User: The target is the Saposin B-type domain-containing protein from Cuerna arida.

Target sequence: MASWTFFVGILLIVSAQRWAEADNLVNLSQEILKKLKTLDAEIANGLGDEKCKSGVKTHADWLKKEVDVCLKAKRAEIRSACEQELAKYPAMIDNFVDTLQRGCRGY

Starting nanobody, numbered sequentially along the chain: EVQLVESGGGLVRAGGSLRLSCAASLRLDDSISHYIGWFRQDPGKEREFVAAINNYFGTTSYPDSVKGRFTISKDNARNAVYLQMNNLKPEDTAVYYCAVAKYIAKLLENVDYWGQGTQVTVSS

Predicted starting complex, target first:
């Protein structure tokens, strides 16, 4: 019982890992969209320099559309390029959130 | 309508270097993110992606065929994008085109603006 159950458990874990890796663009996009929801909430907080908030909103909206266009792409070459570019976005969104939380000082 | 003009092409021996320039007829709006890219094409073949830079974030992308040899950069003061091509090989011979697109997937599929092209010839 234990050895058969152990081997089945290992195979299921390996298969789940391969699914997650095959869905990298989707997983990455979900992380980005979640961070963008946080960013939208910071923008909507309402207490800051209008020029800064408007600028950050413009780029947040652009990032949302970039994700949408990438998820709709069918060709593997394009999806690979999307993965490479989108991998850079979580840190960029975090920087925008930090900027807003500091009242746009240095923006 | 934006017009893109490439320059800096020419004849060079294998192992040599060239710097291509792409200038826009109008200053592109740096307050909105977009991509400027380079493509190349042999006669009768599809255009091949070579390099891209995001105008706002400054991120860059390259295919494996040129990674480490080619560098894309932007000069905001001159409203220009450059492609530095080092360690050139005969297979780099092509017409090189500058392109602009709003999103990375669009740059590879549905470019907003194309340049006229500049010839690069690498002799063995």
């Amino acid at each position: 019982m234990a050895s058969w159950t152990f081997f089945v458990g290992i195979l299921l874990i390996v298969s789940a890992q391969r699914w997650a890796e095959a869905d990298n663009l989707v997983n990455l996009s979900q992380e980005i969209l979640k961070k963008l929801k946080t960013l939208d909430a910071e923008i909507a907080n309402g207490l800051g320099d209008e020029k800064c908030k408007s600028g950050v909103k413009t780029h947040a909206d652009w990032l949302k559309k970039e994700v949408d266009v990438c998820l709709k792409a069918k060709r593997a070459e394009i999806r690979s390029a999307c993965e490479q570019e989108l991998a850079k976005y979580p840190a960029m969104i975090d920087n925008f959130v930090d900027t807003l939380q500091r009242g746009c000082r240095g923006y | 309508e934006v017009q893109l003009v490439e320059s800096g092409g020419g004849l060079v021996r294998a192992g040599g270097s060239l710097r291509l320039s792409c200038a826009a007829s109008l200053r592109l709006d740096d307050s909105i993110s977009h991509y400027i890219g380079w493509f190349r094409q042999d006669p009768g073949k599809e255009r091949e992606f070579v390099a891209a830079i995001n105008n706002y974030f400054g991120t860059t992308s390259y295919p494996d065929s040129v990674k480490g040899r080619f560098t894309i950069s932007k000069d905001n003061a001159r409203n220009a994008v450059y492609l530095q091509m080092n360690n050139l090989k005969p297979e780099d011979t092509a017409v090189y085109y500058c392109a602009v697109a709003k999103y990375i997937a669009k740059l590879l599929e549905n470019v907003d603006y194309w340049g006229q092209g500049t010839q690069v010839t690498v002799s063995s």

Reply: All structures and outcomes here come from computed predictions, and none reflects a measured affinity.

User: What does I32L+T60Q+Y103W do to the nanobody?

Reply: It is predicted to be very harmful. In the parent sequence, CDR3's Tyr103 lies against target Trp62, Lys65, Glu66 and Val69, Thr60's backbone hydrogen-bonds to target Lys88, and Ile32 grazes target Thr58. The candidate has no reliable placement. Tryptophan may fit poorly at 103, but the substitutions cannot be separated.

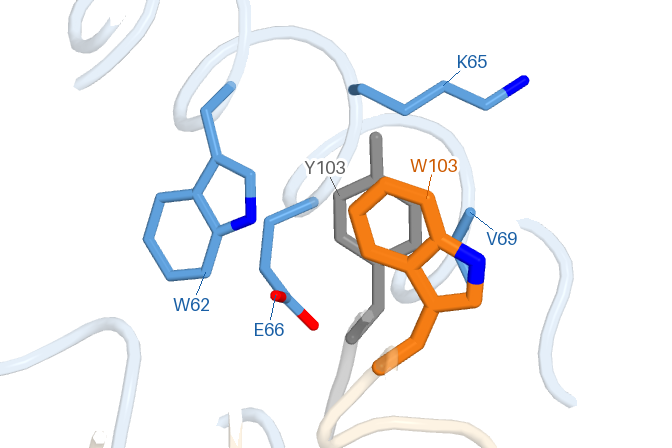
Y103W beside target Trp62, Lys65, Glu66 and Val69, with the old side chain gray, the new orange and the target blue. Each close-up shows one of several predicted models, with close polar atoms joined by dashes; the text counts only contacts that most of the models share.

User: How about Y56F+Y103E+L108G?

Reply: This candidate is far less likely to bind, by the model, and its position is uncertain. It removes a hydroxyl from Tyr56, near target His59 and Phe96, and the Leu108 side chain that touches target Ile78. Glu103 might also repel target Glu66.

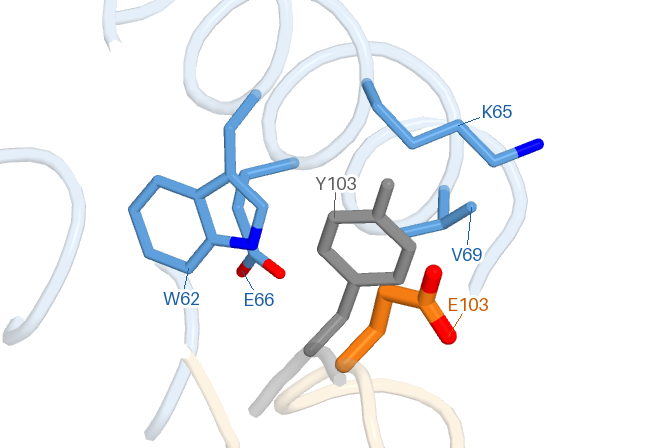
Y103E with target Trp62, Lys65, Glu66 and Val69.

User: And S33F+L108F?

Reply: The pair is predicted to be helpful and enters the parent sequence. In CDR3, Phe108 meets target Ala81, where leucine met Ile78. In CDR1, Phe33 gives up serine's contacts with target Trp62, including a backbone hydrogen bond, but binder His34 now touches that ring. Binder Asn54 and Phe57 reach target Tyr89, while Thr59 loses its bond to target Glu85. The gain may come from this broader rearrangement.

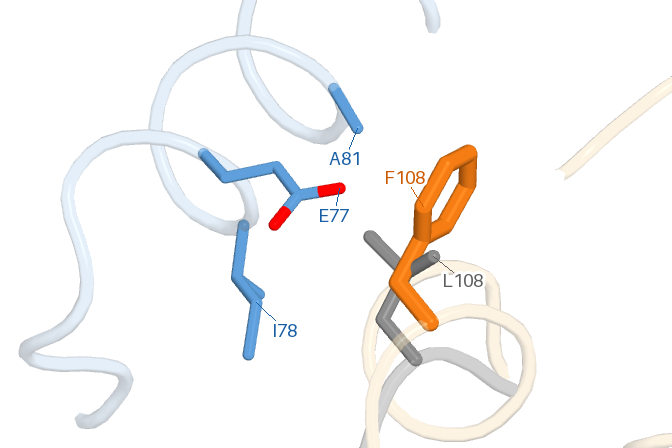
L108F with target Glu77, Ile78 and Ala81.

User: What happens with Y35F+F57Y?

Reply: Binding becomes more likely, by the model, and both substitutions are kept. Phe35 lacks tyrosine's hydrogen bonds to target Glu66, Glu85 and Tyr89, yet rests against Trp62, Glu66 and Glu85, suggesting the ring matters more than the hydroxyl. In CDR2, Tyr57 hydrogen-bonds to target His59, keeps touching Met92, and trades Tyr89 and Phe96 for Trp62. Binder Phe33 gains target Thr58, His59 and Trp62, while the new His34 and Asn54 contacts lapse. Neither substitution earns sole credit.

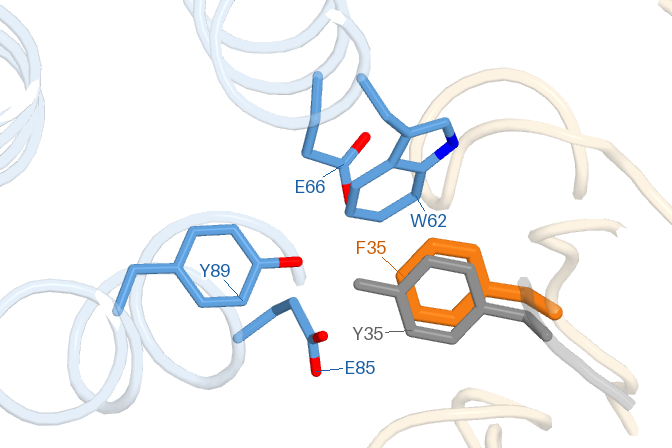
Y35F with target Trp62, Glu66, Glu85 and Tyr89.

User: What about T59I+Y103F+I104V?

Reply: The prediction is that it is very harmful, with no dependable complex. Isoleucine cannot make the hydrogen bond that the parent's Thr59 again forms with target Glu85. Position 103 loses its hydroxyl, and valine shortens Ile104, which nestles against target Ala81, Cys82 and Glu85. Any of these could matter.

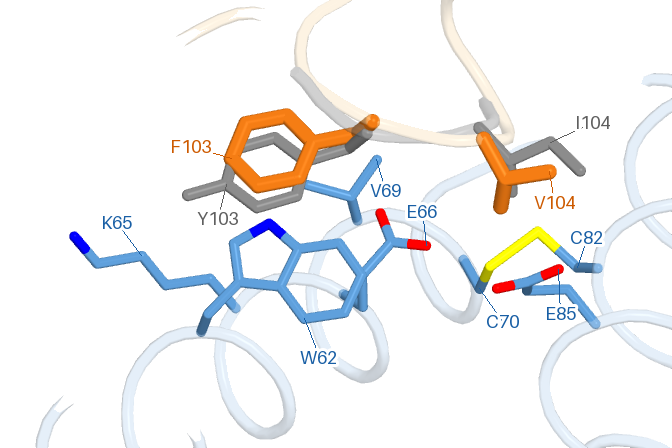
I104V and Y103F near target Trp62, Lys65, Glu66, Val69, Cys82 and Glu85.

User: How does F35R+S61W fare?

Reply: By the model it is much less likely to bind, and it cannot be placed with confidence. Arginine might seem suited to target Glu66 and Glu85, but it replaces the ring against Trp62. Tryptophan may also crowd target Gln84, which the small Ser61 touches.

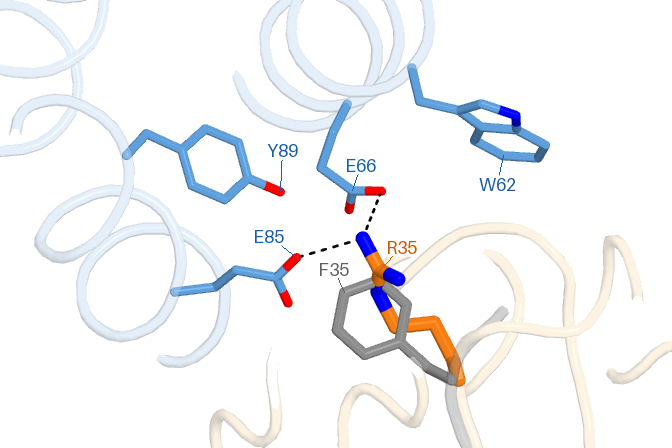
F35R with target Trp62, Glu66, Glu85 and Tyr89.

User: And S61G+Y103T?

Reply: These are predicted to be very harmful, leaving the arrangement unresolved. Glycine removes the side chain beside target Gln84, and threonine is probably too short to cover the helix from Trp62 to Val69 as Tyr103 does.

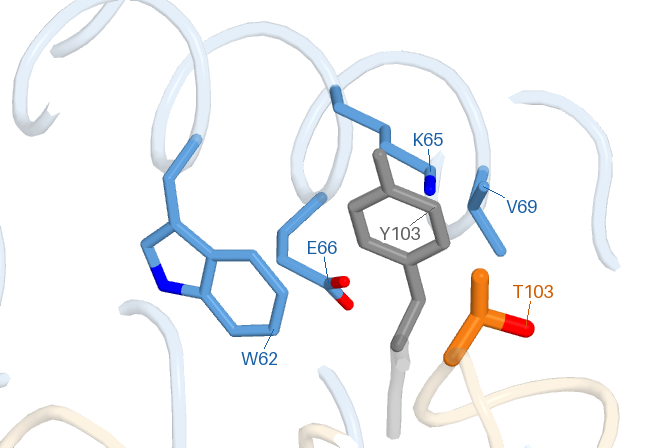
Y103T with target Trp62, Lys65, Glu66 and Val69.

User: What comes of F33L+I104K?

Reply: The candidate is far less likely to bind, by the model, and lacks a trustworthy placement. Leucine removes the ring against target Thr58, His59 and Trp62. Lysine brings charge to Ile104's partly nonpolar site by target Ala81 and Cys82, which may outweigh any attraction to nearby glutamates.

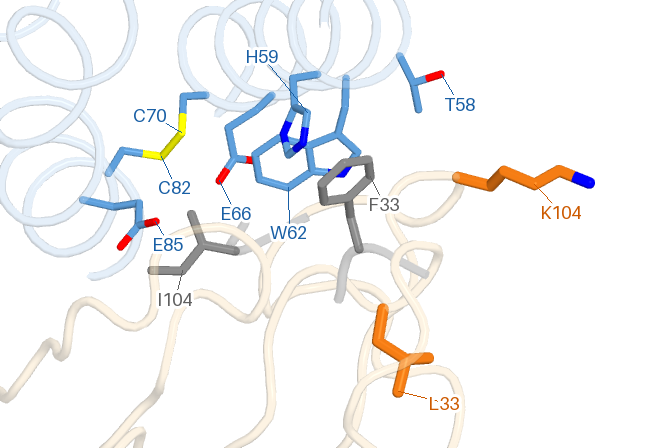
I104K and F33L laid onto the earlier design's pose, near target His59, Trp62, Glu66, Cys82 and Glu85.

User: What about Y56Q+K106I?

Reply: This is predicted to be severely harmful, and no clear complex emerges. Tyr56's ring touches target His59, and Lys106 touches target Val69. Isoleucine looks a reasonable partner for valine, so the lost ring or the branched shape may be responsible.

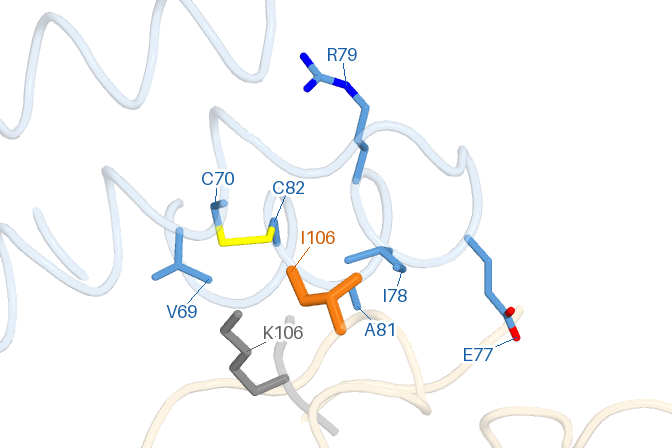
K106I laid onto the earlier design's pose, near target Val69, Cys70 and Ile78.

User: And N54H+F108M?

Reply: Binding is much less likely, by the model, with the nanobody's position in doubt. Asn54 now hydrogen-bonds to target Glu85, a geometry histidine may not match. Flexible methionine may cover target Glu77, Ile78 and Ala81 less well than Phe108 does.

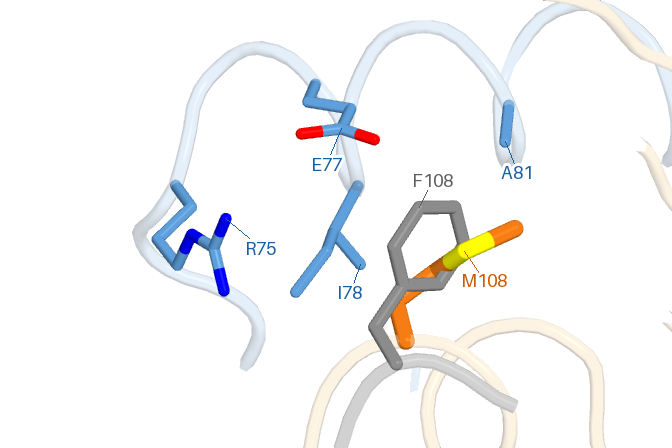
F108M with target Arg75, Glu77, Ile78 and Ala81.

User: What does D30S+I32R+I36V do?

Reply: It is predicted to be helpful, and all three join the parent sequence. None of these CDR1 positions touches the target consistently before or after, so contacts do not explain the gain. An effect on loop shape or overall charge is possible.

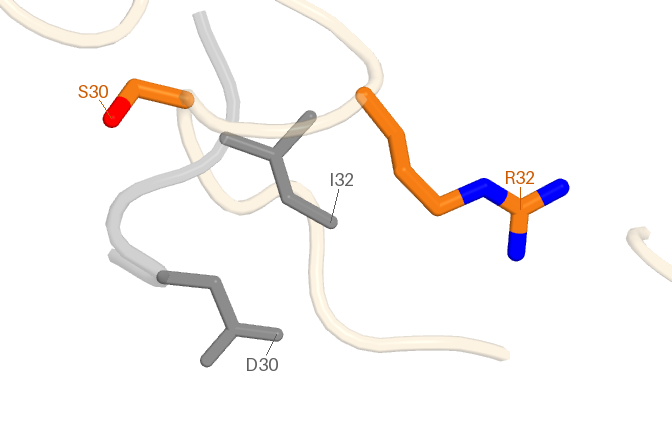
I32R and D30S, with the old binder laid onto the new pose and no target residue close enough to draw.

User: How about Y57L+Y103Q+I104N?

Reply: The model makes this one far less likely to bind and offers no firm placement. Leucine cannot keep Tyr57's hydrogen bond to target His59. Polar amides replace the CDR3 ring against target Trp62 and the hydrocarbon against Ala81 and Cys82, probably weakening both patches.

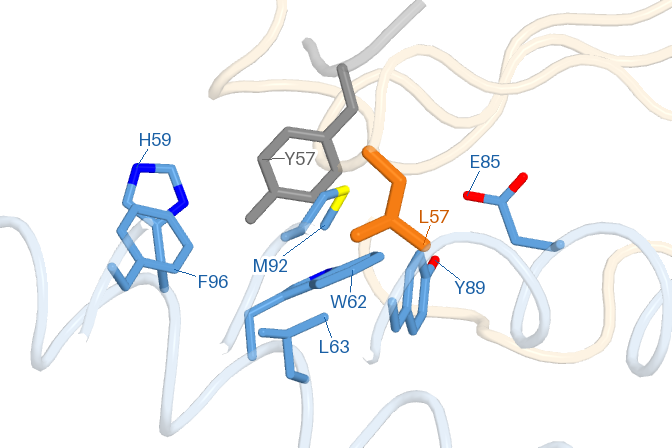
Y57L laid onto the earlier design's pose, near target His59, Trp62 and Met92.

User: And N54T+K106R?

Reply: Though chemically modest, the pair is predicted to be very harmful, with no credible docking. Threonine may fall short of target Glu85, which Asn54 reaches. Arginine keeps Lys106's charge but brings a broader tip near target Val69.

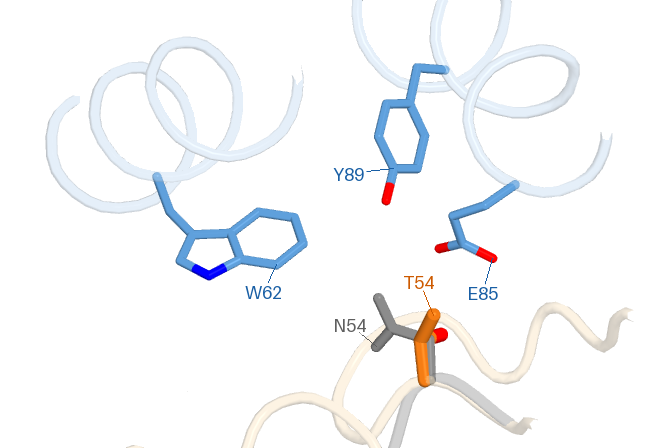
N54T laid onto the earlier design's pose, with target Trp62, Glu85 and Tyr89.

User: What about F35L+Y56G+Y57G?

Reply: It is much less likely to bind, by the model, and finds no settled position. The substitutions strip aromatic rings from target His59, Trp62 and Met92, and adjacent glycines may loosen CDR2.

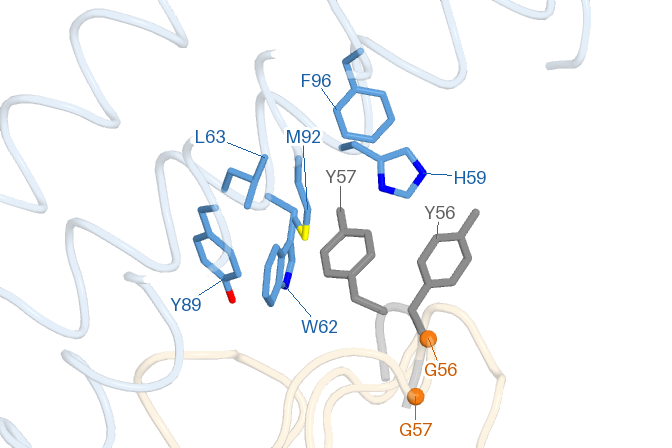
Y57G and Y56G laid onto the earlier design's pose, near target His59, Trp62 and Met92.

User: And F35L+K102Y?

Reply: These substitutions are predicted to be very harmful. Leu35 only brushes target Glu66, losing phenylalanine's contacts with Trp62 and Glu85. Tyr102 leans on target Trp62, which lysine hardly reached, and binder Ile104 gains packing against Glu66, but Lys106 leaves target Val69. A ring at 102 apparently cannot replace one at 35.

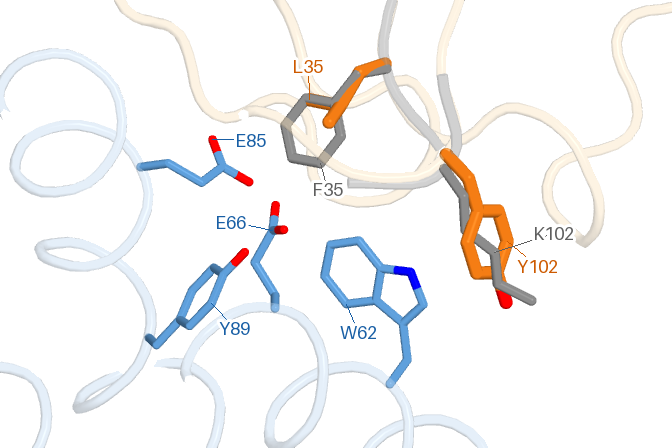
F35L and K102Y with target Trp62, Glu66, Glu85 and Tyr89.

User: How does Y57R+S61R fare?

Reply: Binding is far less likely, by the model. Arg61 hydrogen-bonds to target Gln84 and forms a salt bridge with Glu85, but Arg57 abandons His59, Trp62 and Met92 for Lys88 and Tyr89. Binder Phe35 loses target Glu66 and framework Phe49 loses Glu77, while Ile104 gains packing against Glu66 and Phe108's backbone bonds to Arg75. The new bonds seem not to repay the disrupted fit.

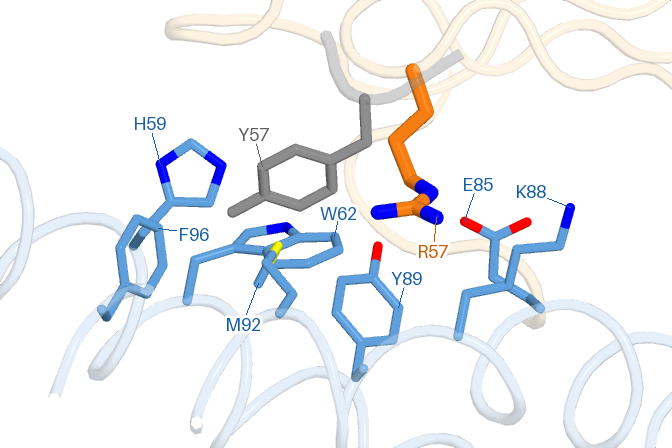
Y57R with target His59, Trp62, Lys88, Tyr89 and Met92.

User: Which design is best overall, and what does this target want?

Reply: The best carries D30S+I32R+S33F+Y35F+I36V+F57Y+L108F. By the model, it is far more likely to bind than the start, and its interface is confidently predicted.

Final sequence: EVQLVESGGGLVRAGGSLRLSCAASLRLDSSRFHFVGWFRQDPGKEREFVAAINNYYGTTSYPDSVKGRFTISKDNARNAVYLQMNNLKPEDTAVYYCAVAKYIAKLFENVDYWGQGTQVTVSS

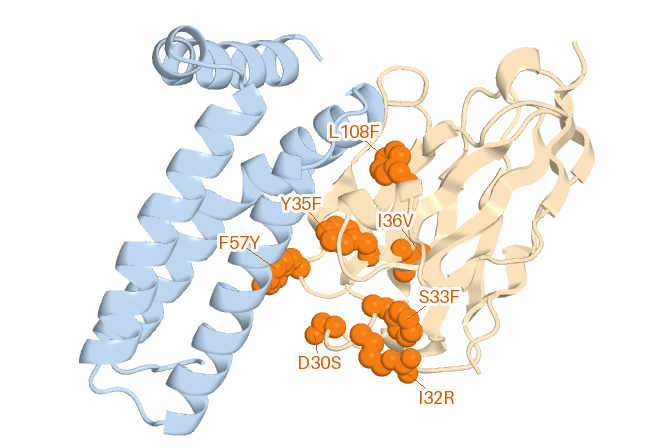
The final complex, with the target pale blue, the binder pale orange and side chains differing from the start as orange spheres.

The predictions favor aromatic rings around target Trp62 and His59, supplied by binder Phe35, Tyr56, Tyr57 and Tyr103, with Tyr57 also hydrogen-bonding to His59. They favor nonpolar Ile104 and Phe108 over target Ile78, Ala81 and Cys82, with framework Phe49 beside Glu77 and Ala81. Compact polar side chains suit the rest: Asn54 and Thr59 bond to target Glu85, and Ser61 sits by Gln84. Lys106 stays against target Val69.

They disfavor candidates that replace Tyr103 or Ile104, remove the rings at 35 or 57, or put bulk at 61, even when that adds a salt bridge. Because every candidate combines substitutions, each single-position preference remains an inference.